Side-chain swaps in a minibinder against a Cupriavidus Imm11 family protein

The target, an Imm11 family protein from Cupriavidus or possibly one domain of it: MDSSVSDQWHLAQPIDSTGQETVAGRFRLGKPWDLANTLKSRIRNEGRPVSFSLGGLGDYFVKRSLMDRLLAALPVGVVQAIPVEIDGVDEPYEILNVLDVVDCVDEEKSEFSMCPRWTAEDGRPDKVEDYRIDNLRIDPIRANGHELFRTKGWLVGLVCSERIRDLLISHGVTGIRFTLVS

The starting design, a 66-residue minibinder: MRSDGGDGDYYRIIPNIPEEVLRELIKETVAEYPEIAEPLKDVTELDQLLSTFLQRPRIVIGRARQ

In silico complex, binder last:
């Protein structure tokens, strides 16, 4: 296996019951999804199936058996598990919709740099005016009591407690890695 | 209750995929689904998506704190 090439599969942007692609970032907003609106996907790039799988434009597809462990370990209302049918895949997966959003970004410890803007023509910035977090750090005092959440103001951030990291590792999670942010 | 006394650390979850592969996957996805990319013309949404793979903040955070 060539270490310079990803061996894990990549799943496609979820498509809703009307046949429309879901909006990028829809499942990072902390907004519940209407479960009557069923989601479908497919294998976009072939590879090794993983239990905590990247799909589309930043969605996580989690093997149902692993999702069940997360749901059992977390208070009601922290995670919504959204069923998704993946063409050609018998193993059940669900989209991870984390509903808890916590204001805990440590602006003093986080590293920032200029953030390019993307244009529709080629994805290149048309102007560079803003800063971005290159290395997220959070304030664990402000995050106290939360165990799986998005970071307010930077919803790309998906953060878990040490307990939840250990839970995922103990159940053999594949497809993700963990970096210390506290 | 006991979580308050634990002082446990916090970890960011990220895809275990090389950065260059992630960047190409994002480009391919955006090119395939231009209706999805139209909202991403707003740098905030695009940077948010890119920072999932590149550990970069969205523009809104950088502007709001200044």
């Amino acid at each position: 296996m060539d270490s310079s090439v990803s061996d894990q599969w990549h799943l496609a942007q979820p498509i809703d019951s009307t046949g429309q692609e879901t909006v990028a970032g829809r499942f990072r907003l902390g907004k519940p999804w209407d479960l009557a609106n069923t989601l479908k996907s497919r294998i976009r790039n072939e590879g090794r199936p993983v239990s905590f799988s990247l799909g589309g434009l930043g969605d996580y597809f989690v093997k149902r058996s692993l999702m069940d462990r997360l749901l059992a370990a977390l208070p009601v209302g922290v995670v919504q598990a959204i069923p998704v049918e993946i063409d050609g895949v018998d193993e059940p997966y669900e989209i991870l919709n984390v509903l808890d959003v916590v204001d805990c970004v440590d602006e003093e410890k986080s590293e920032f740099s200029m953030c390019p803007r993307w244009t529709a023509e080629d994805g290149r910035p048309d102007k560079v005016e803003d800063y971005r977090i290159d290395n997220l750090r959070i304030d664990p005092i402000r995050a106290n009591g939360h165990e799986l959440f998005r970071t307010k103001g930077w919803l790309v951030g998906l953060v878990c407690s040490e307990r939840i990291r250990d839970l995922l590792i103990s159940h053999g999670v594949t497809g993700i890695r963990f970096t210390l942010v506290s | 209750m006991r979580s308050d006394g634990g002082d446990g650390d916090y970890y960011r979850i990220i895809p275990n995929i090389p950065e260059e592969v992630l960047r190409e996957l994002i480009k391919e996805t955006v090119a395939e689904y231009p209706e999805i990319a139209e909202p991403l013309k707003d740098v905030t949404e695009l940077d948010q998506l890119l920072s999932t793979f590149l550990q970069r903040p969205r523009i809104v955070i950088g502007r709001a704190r200044q």

Binder residues 10 to 15 form a strand that makes backbone hydrogen bonds with the target around L158 to C160 and R177 to V181. Nearby, the binder's helices face target R44, L57, W118 and W154. All structures and binding effects described here come from computation, not experiment. Each design makes one swap in the baseline, the best design so far.

1. Q66F appears inconsequential for predicted binding. Neither glutamine nor phenylalanine holds a lasting target contact at the binder's last position, so the ring has no evident partner. The binder settles differently and its F53 reaches target R28 and L57, but the baseline stays.

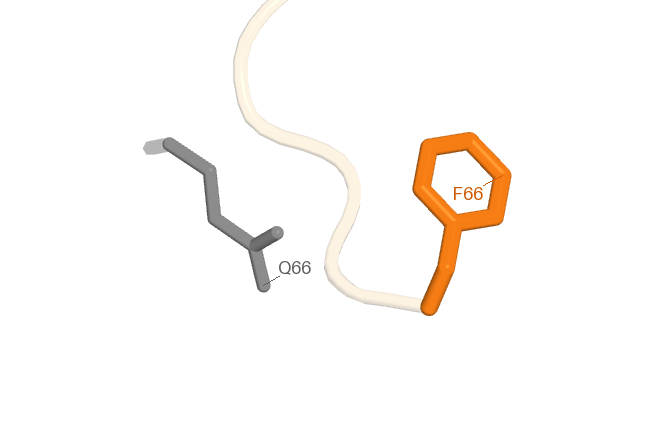
Q66F with the old binder overlaid on the new pose and no target residue near enough to draw; close-ups show old side chains in gray, new ones in orange and target residues in blue. Each close-up shows one of several predicted models, with close polar atoms joined by dashes; the text counts only contacts that most of the models share.

2. With R12K, the binder likely ranks alongside the baseline. Lysine keeps this strand position's backbone hydrogen bonding to target T179 but gives up arginine's contact with target W154. That contact seems dispensable, at least with the positive charge preserved. R12 is retained.

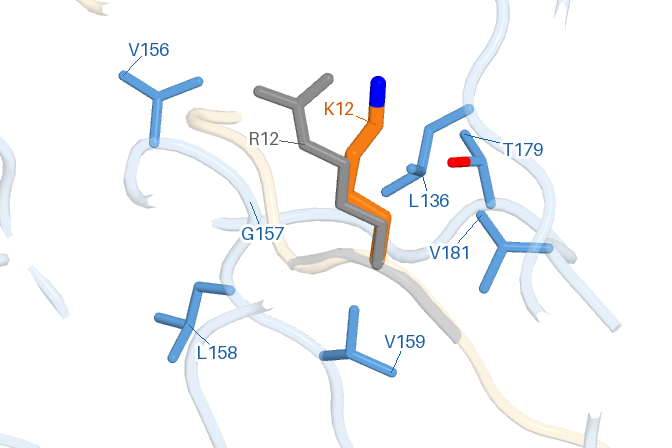
R12K near target L136, V156 to V159, T179 and V181.

3. Within the binder, the F53M swap leaves predicted affinity about the same. In the third helix, phenylalanine has no persistent target contact, while flexible methionine rests against target L57 in an altered pose. This hydrophobic pairing brings no clear gain and is not kept.

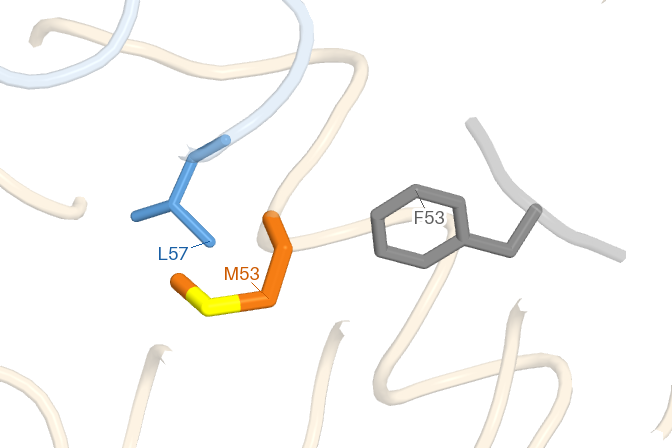
F53M beside target L57, with the old binder overlaid on the new pose.

4. Y11A appears highly beneficial to predicted binding. On the strand, tyrosine lies against target E162, R165 and F178 to L180, and hydrogen-bonds to R165. Alanine keeps only the F178 contact and the backbone pairing with C160. The binder repositions, bringing its N16 against target V5 and G175 and its P18 against target Q8. Perhaps the bulky ring, for all its contacts, prevents a better overall fit. This design becomes the baseline.

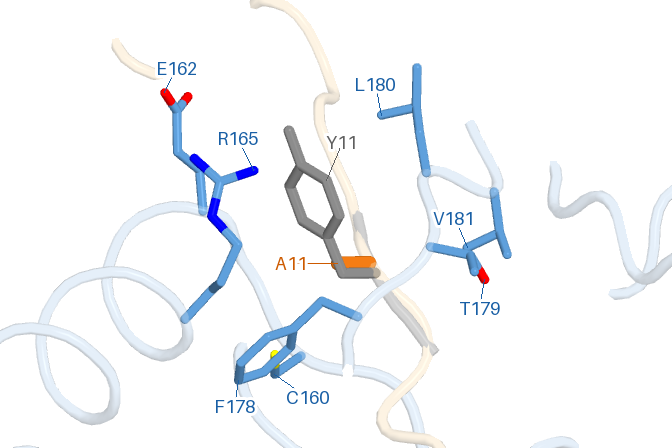
Y11A among target C160, E162, R165 and F178 to V181.

5. With E28K, the binder likely ranks far below the baseline. Glutamate in the first helix forms a salt bridge with target R44, whereas lysine only grazes R44 and N45. The binder moves, and its V21 leaves target H10 and N45. Replacing an attractive charge with a repulsive one plausibly explains the loss.

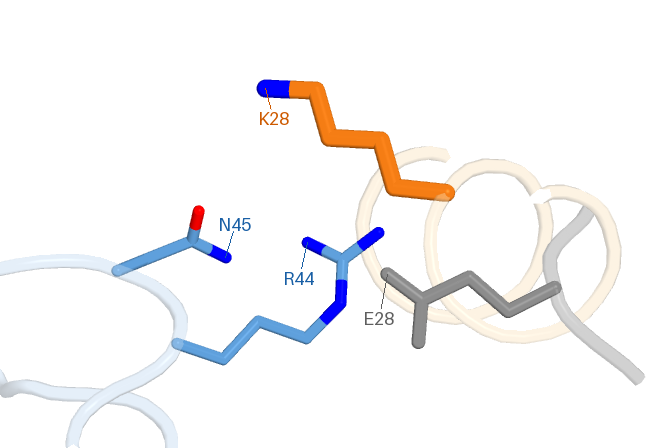
E28K beside target R44 and N45, with the old binder overlaid on the new pose.

6. The D7L swap makes no real difference to predicted affinity. In the loop before the strand, aspartate has no regular partner and leucine merely brushes target N144. The position probably lies too far out for a hydrophobic group to be usefully buried, and D7 stays.

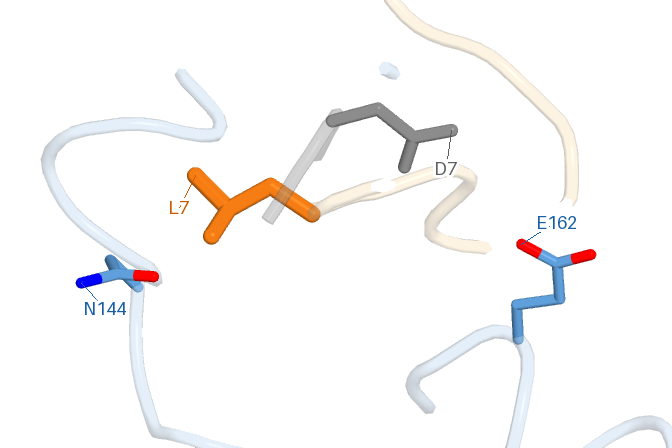
D7L near target N144 and E162.

7. L25Y appears detrimental to predicted binding. In the first helix, leucine touches target L57, and the larger tyrosine also reaches H10, R44 and G56. Elsewhere, however, binder N16 loses target V5 and Q8, and binder I17 loses target L54. Although other contacts form, accommodating the ring may unsettle this neighboring loop.

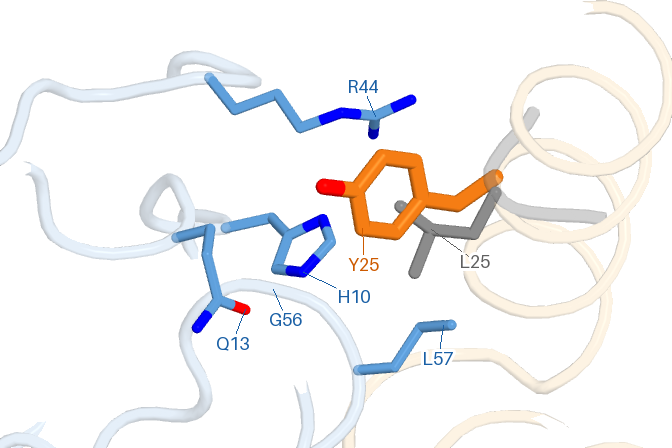
L25Y among target H10, Q13, R44, G56 and L57.

8. With R12Q, the binder likely ranks well below the baseline. Glutamine preserves the backbone pairing with target T179 and the baseline's contact with target L136, but loses W154. The binder shifts, and its P39, L50 and S51 part from target R132, V156 and W154, respectively. Lysine also lacks the W154 contact yet is tolerated, which suggests that positive charge or length matters, though design 2 uses an earlier baseline.

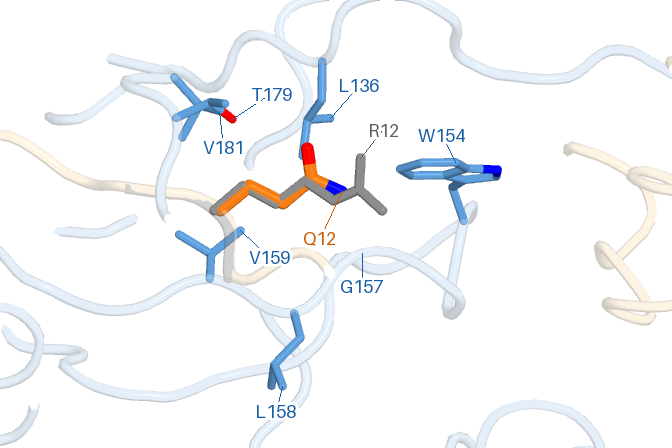
R12Q near target L136, W154, G157 to V159, T179 and V181.

9. The D9L swap sharply decreases predicted affinity. Just before the strand, aspartate sits close to the like-charged target E162. Leucine removes that apparent repulsion, keeps the backbone bonding to E162 and leans on E162 and L180. These local changes do not explain the loss. The binder does move, however, and its N16, P18 and V21 lose target G175, Q8 and H10, respectively.

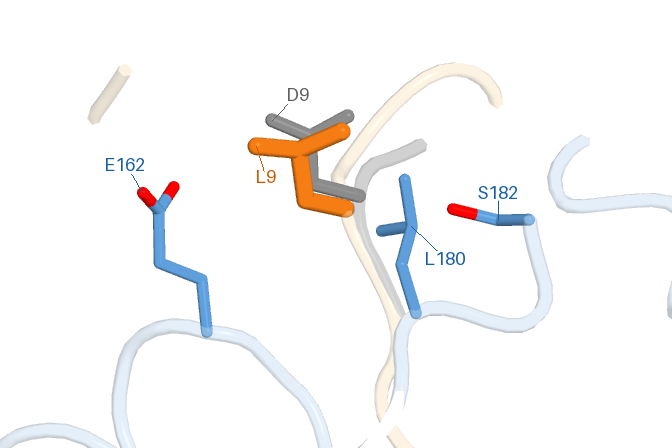
D9L beside target E162, L180 and S182.

10. L25S appears highly detrimental to predicted binding. Serine trades leucine's nonpolar contact with target L57 for hydrogen bonds to target H10 and R44. As the binder resettles, its hydrogen bonds to target N45, R132 and W154 disappear. Taken with design 7, this suggests that the position favors a medium-sized hydrophobic side chain over a small polar or bulky aromatic one.

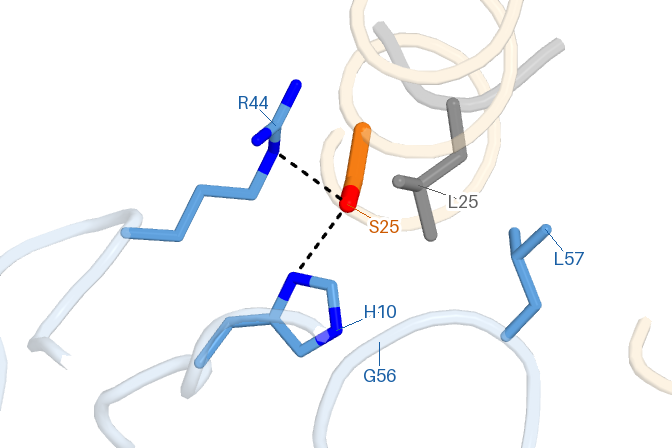
L25S among target H10, R44, G56 and L57.

11. With I13N, the binder likely ranks far below the baseline. Isoleucine projects from the strand into a hydrophobic pocket of target F52, L158, C160, I176 and F178. The asparagine design cannot be placed reliably, so its contacts are unknown. Burying a polar amide in such a pocket would probably be costly.

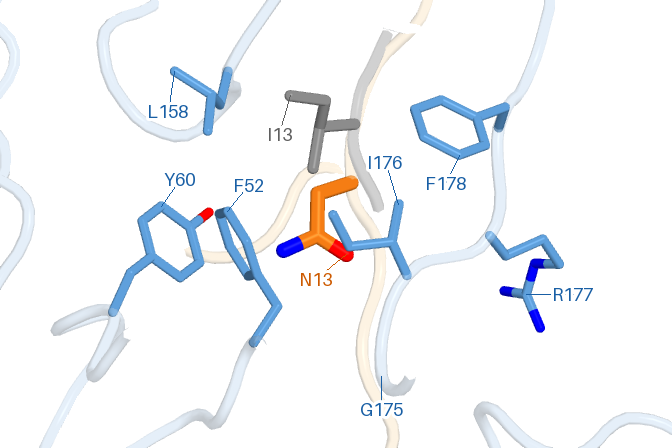
I13N near target F52, Y60, L158 and G175 to F178.

12. The T52E swap greatly lowers predicted affinity. Threonine in the third helix hydrogen-bonds to target R132. Glutamate might seem a natural partner for arginine, but it makes no lasting target contact, and the binder changes position. The longer, charged side chain may fit poorly here.

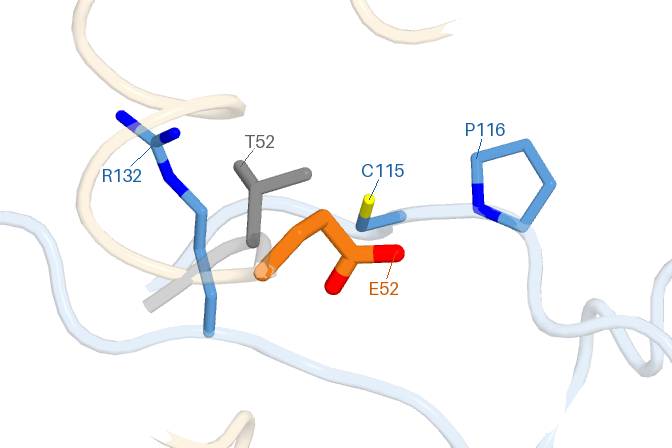
T52E near target C115, P116 and R132.

13. R56L appears detrimental to predicted binding. From the third helix, arginine lies against target W118 and forms a salt bridge with target D130. Leucine keeps neither, and in the rearranged complex binder I36 also leaves W118. Arginine's reach and charge seem better suited to this aromatic and acidic pair.

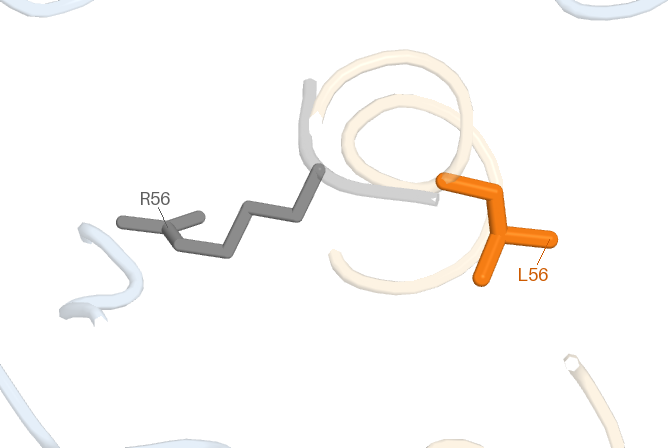
R56L with the old binder overlaid on the new pose and no target residue near enough to draw.

14. With Y10H, the binder likely ranks level with the baseline. On the strand, histidine keeps most of tyrosine's contacts, including target I138, F149 and V159 and the hydrogen bond to the H146 backbone. It loses target P140 and the bond to the A143 backbone, so a smaller ring seems sufficient. Binder T52 also loses its hydrogen bond to target R132, suggesting that this bond alone does not explain design 12. Y10 is retained.

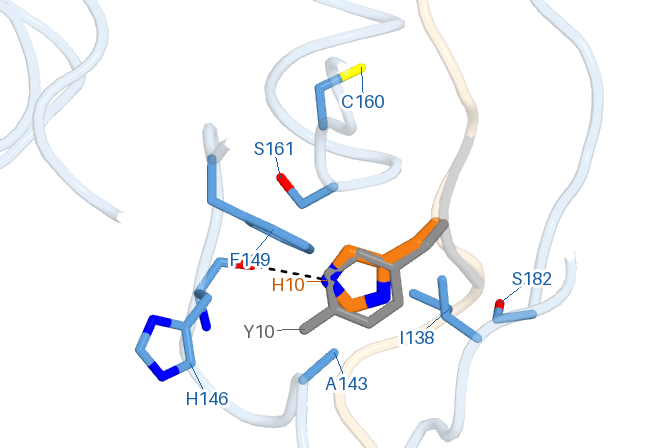
Y10H among target I138, A143, H146, F149, C160, S161 and S182.

15. The P57A swap greatly increases predicted affinity. Proline has no consistent target contact, and alanine only skims target A24, so direct contact hardly explains the gain. The position lies in the third helix, where alanine restores the backbone NH that proline lacks and may allow better helical geometry. Elsewhere, binder D47 gains a salt bridge with target R177, and binder L25 moves from target L57 to H10 and R44. This design, carrying Y11A as well, becomes the baseline.

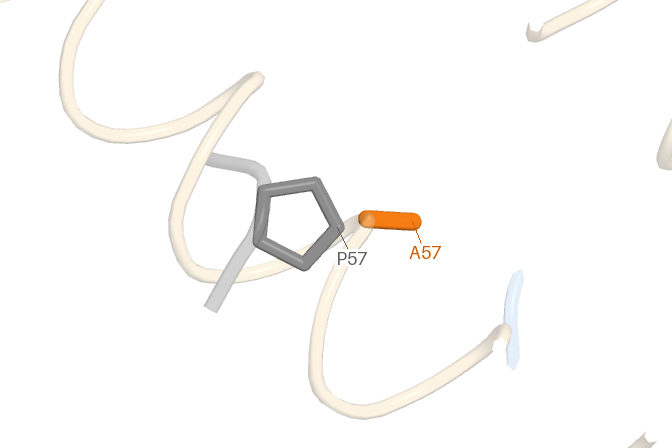
P57A with the old binder overlaid on the new pose and no target residue near enough to draw.

16. V43E appears highly detrimental to predicted binding. Valine, in the loop before the third helix, rests against target R132, and glutamate makes a salt bridge with it instead. Meanwhile binder P39 loses its backbone hydrogen bond to R132, and binder N16 and D47 lose their polar links to target R177. The new charge pair may cost more in rearrangement than it returns, and V43 stays.

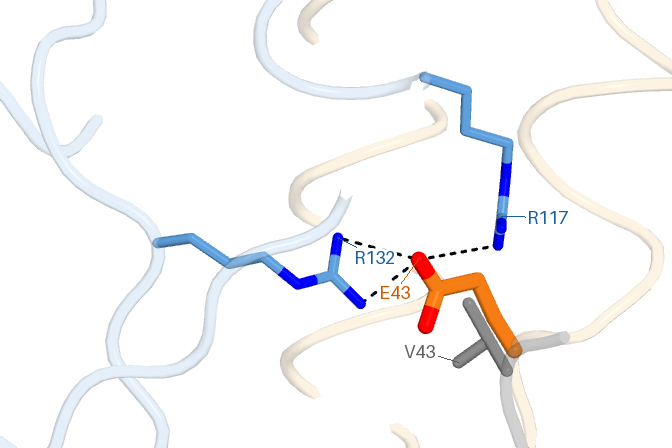
V43E near target R117 and R132.

The best design overall is design 15, which combines Y11A and P57A, has a confidently modelled interface and is predicted to bind far better than the start.

Its sequence: MRSDGGDGDYARIIPNIPEEVLRELIKETVAEYPEIAEPLKDVTELDQLLSTFLQRARIVIGRARQ

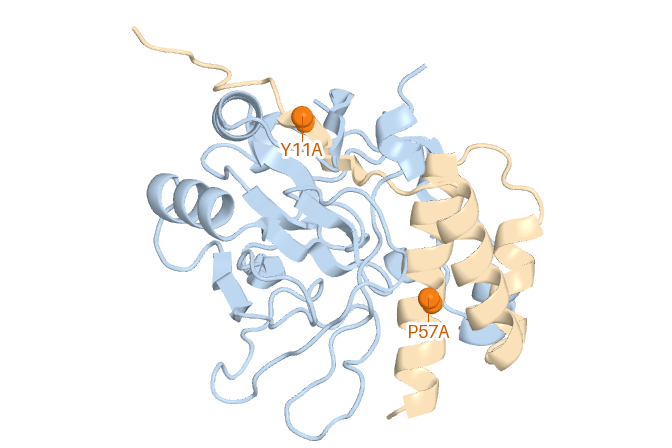
The final complex, with the target in pale blue, the binder in pale orange and the side chains changed by Y11A and P57A as orange spheres.

Against this target, the predictions favor a paired strand with hydrophobic I13 in the pocket around target F52 and F178, a ring at binder position 10, small alanine at 11, and arginine or possibly lysine at 12. In the helices they favor leucine at 25, acidic E28 opposite target R44, R56 against target W118, and alanine rather than proline at 57. The swaps tried at binder positions 7, 53 and 66 matter little.

The predictions argue against a polar residue at binder position 13, a positive charge at 28, glutamine at 12, serine or tyrosine at 25, leucine at 9 or 56, and glutamate at 43 or 52 near target R132. An added contact or charge pair is not enough by itself, and the fit of the whole binder seems to count for more.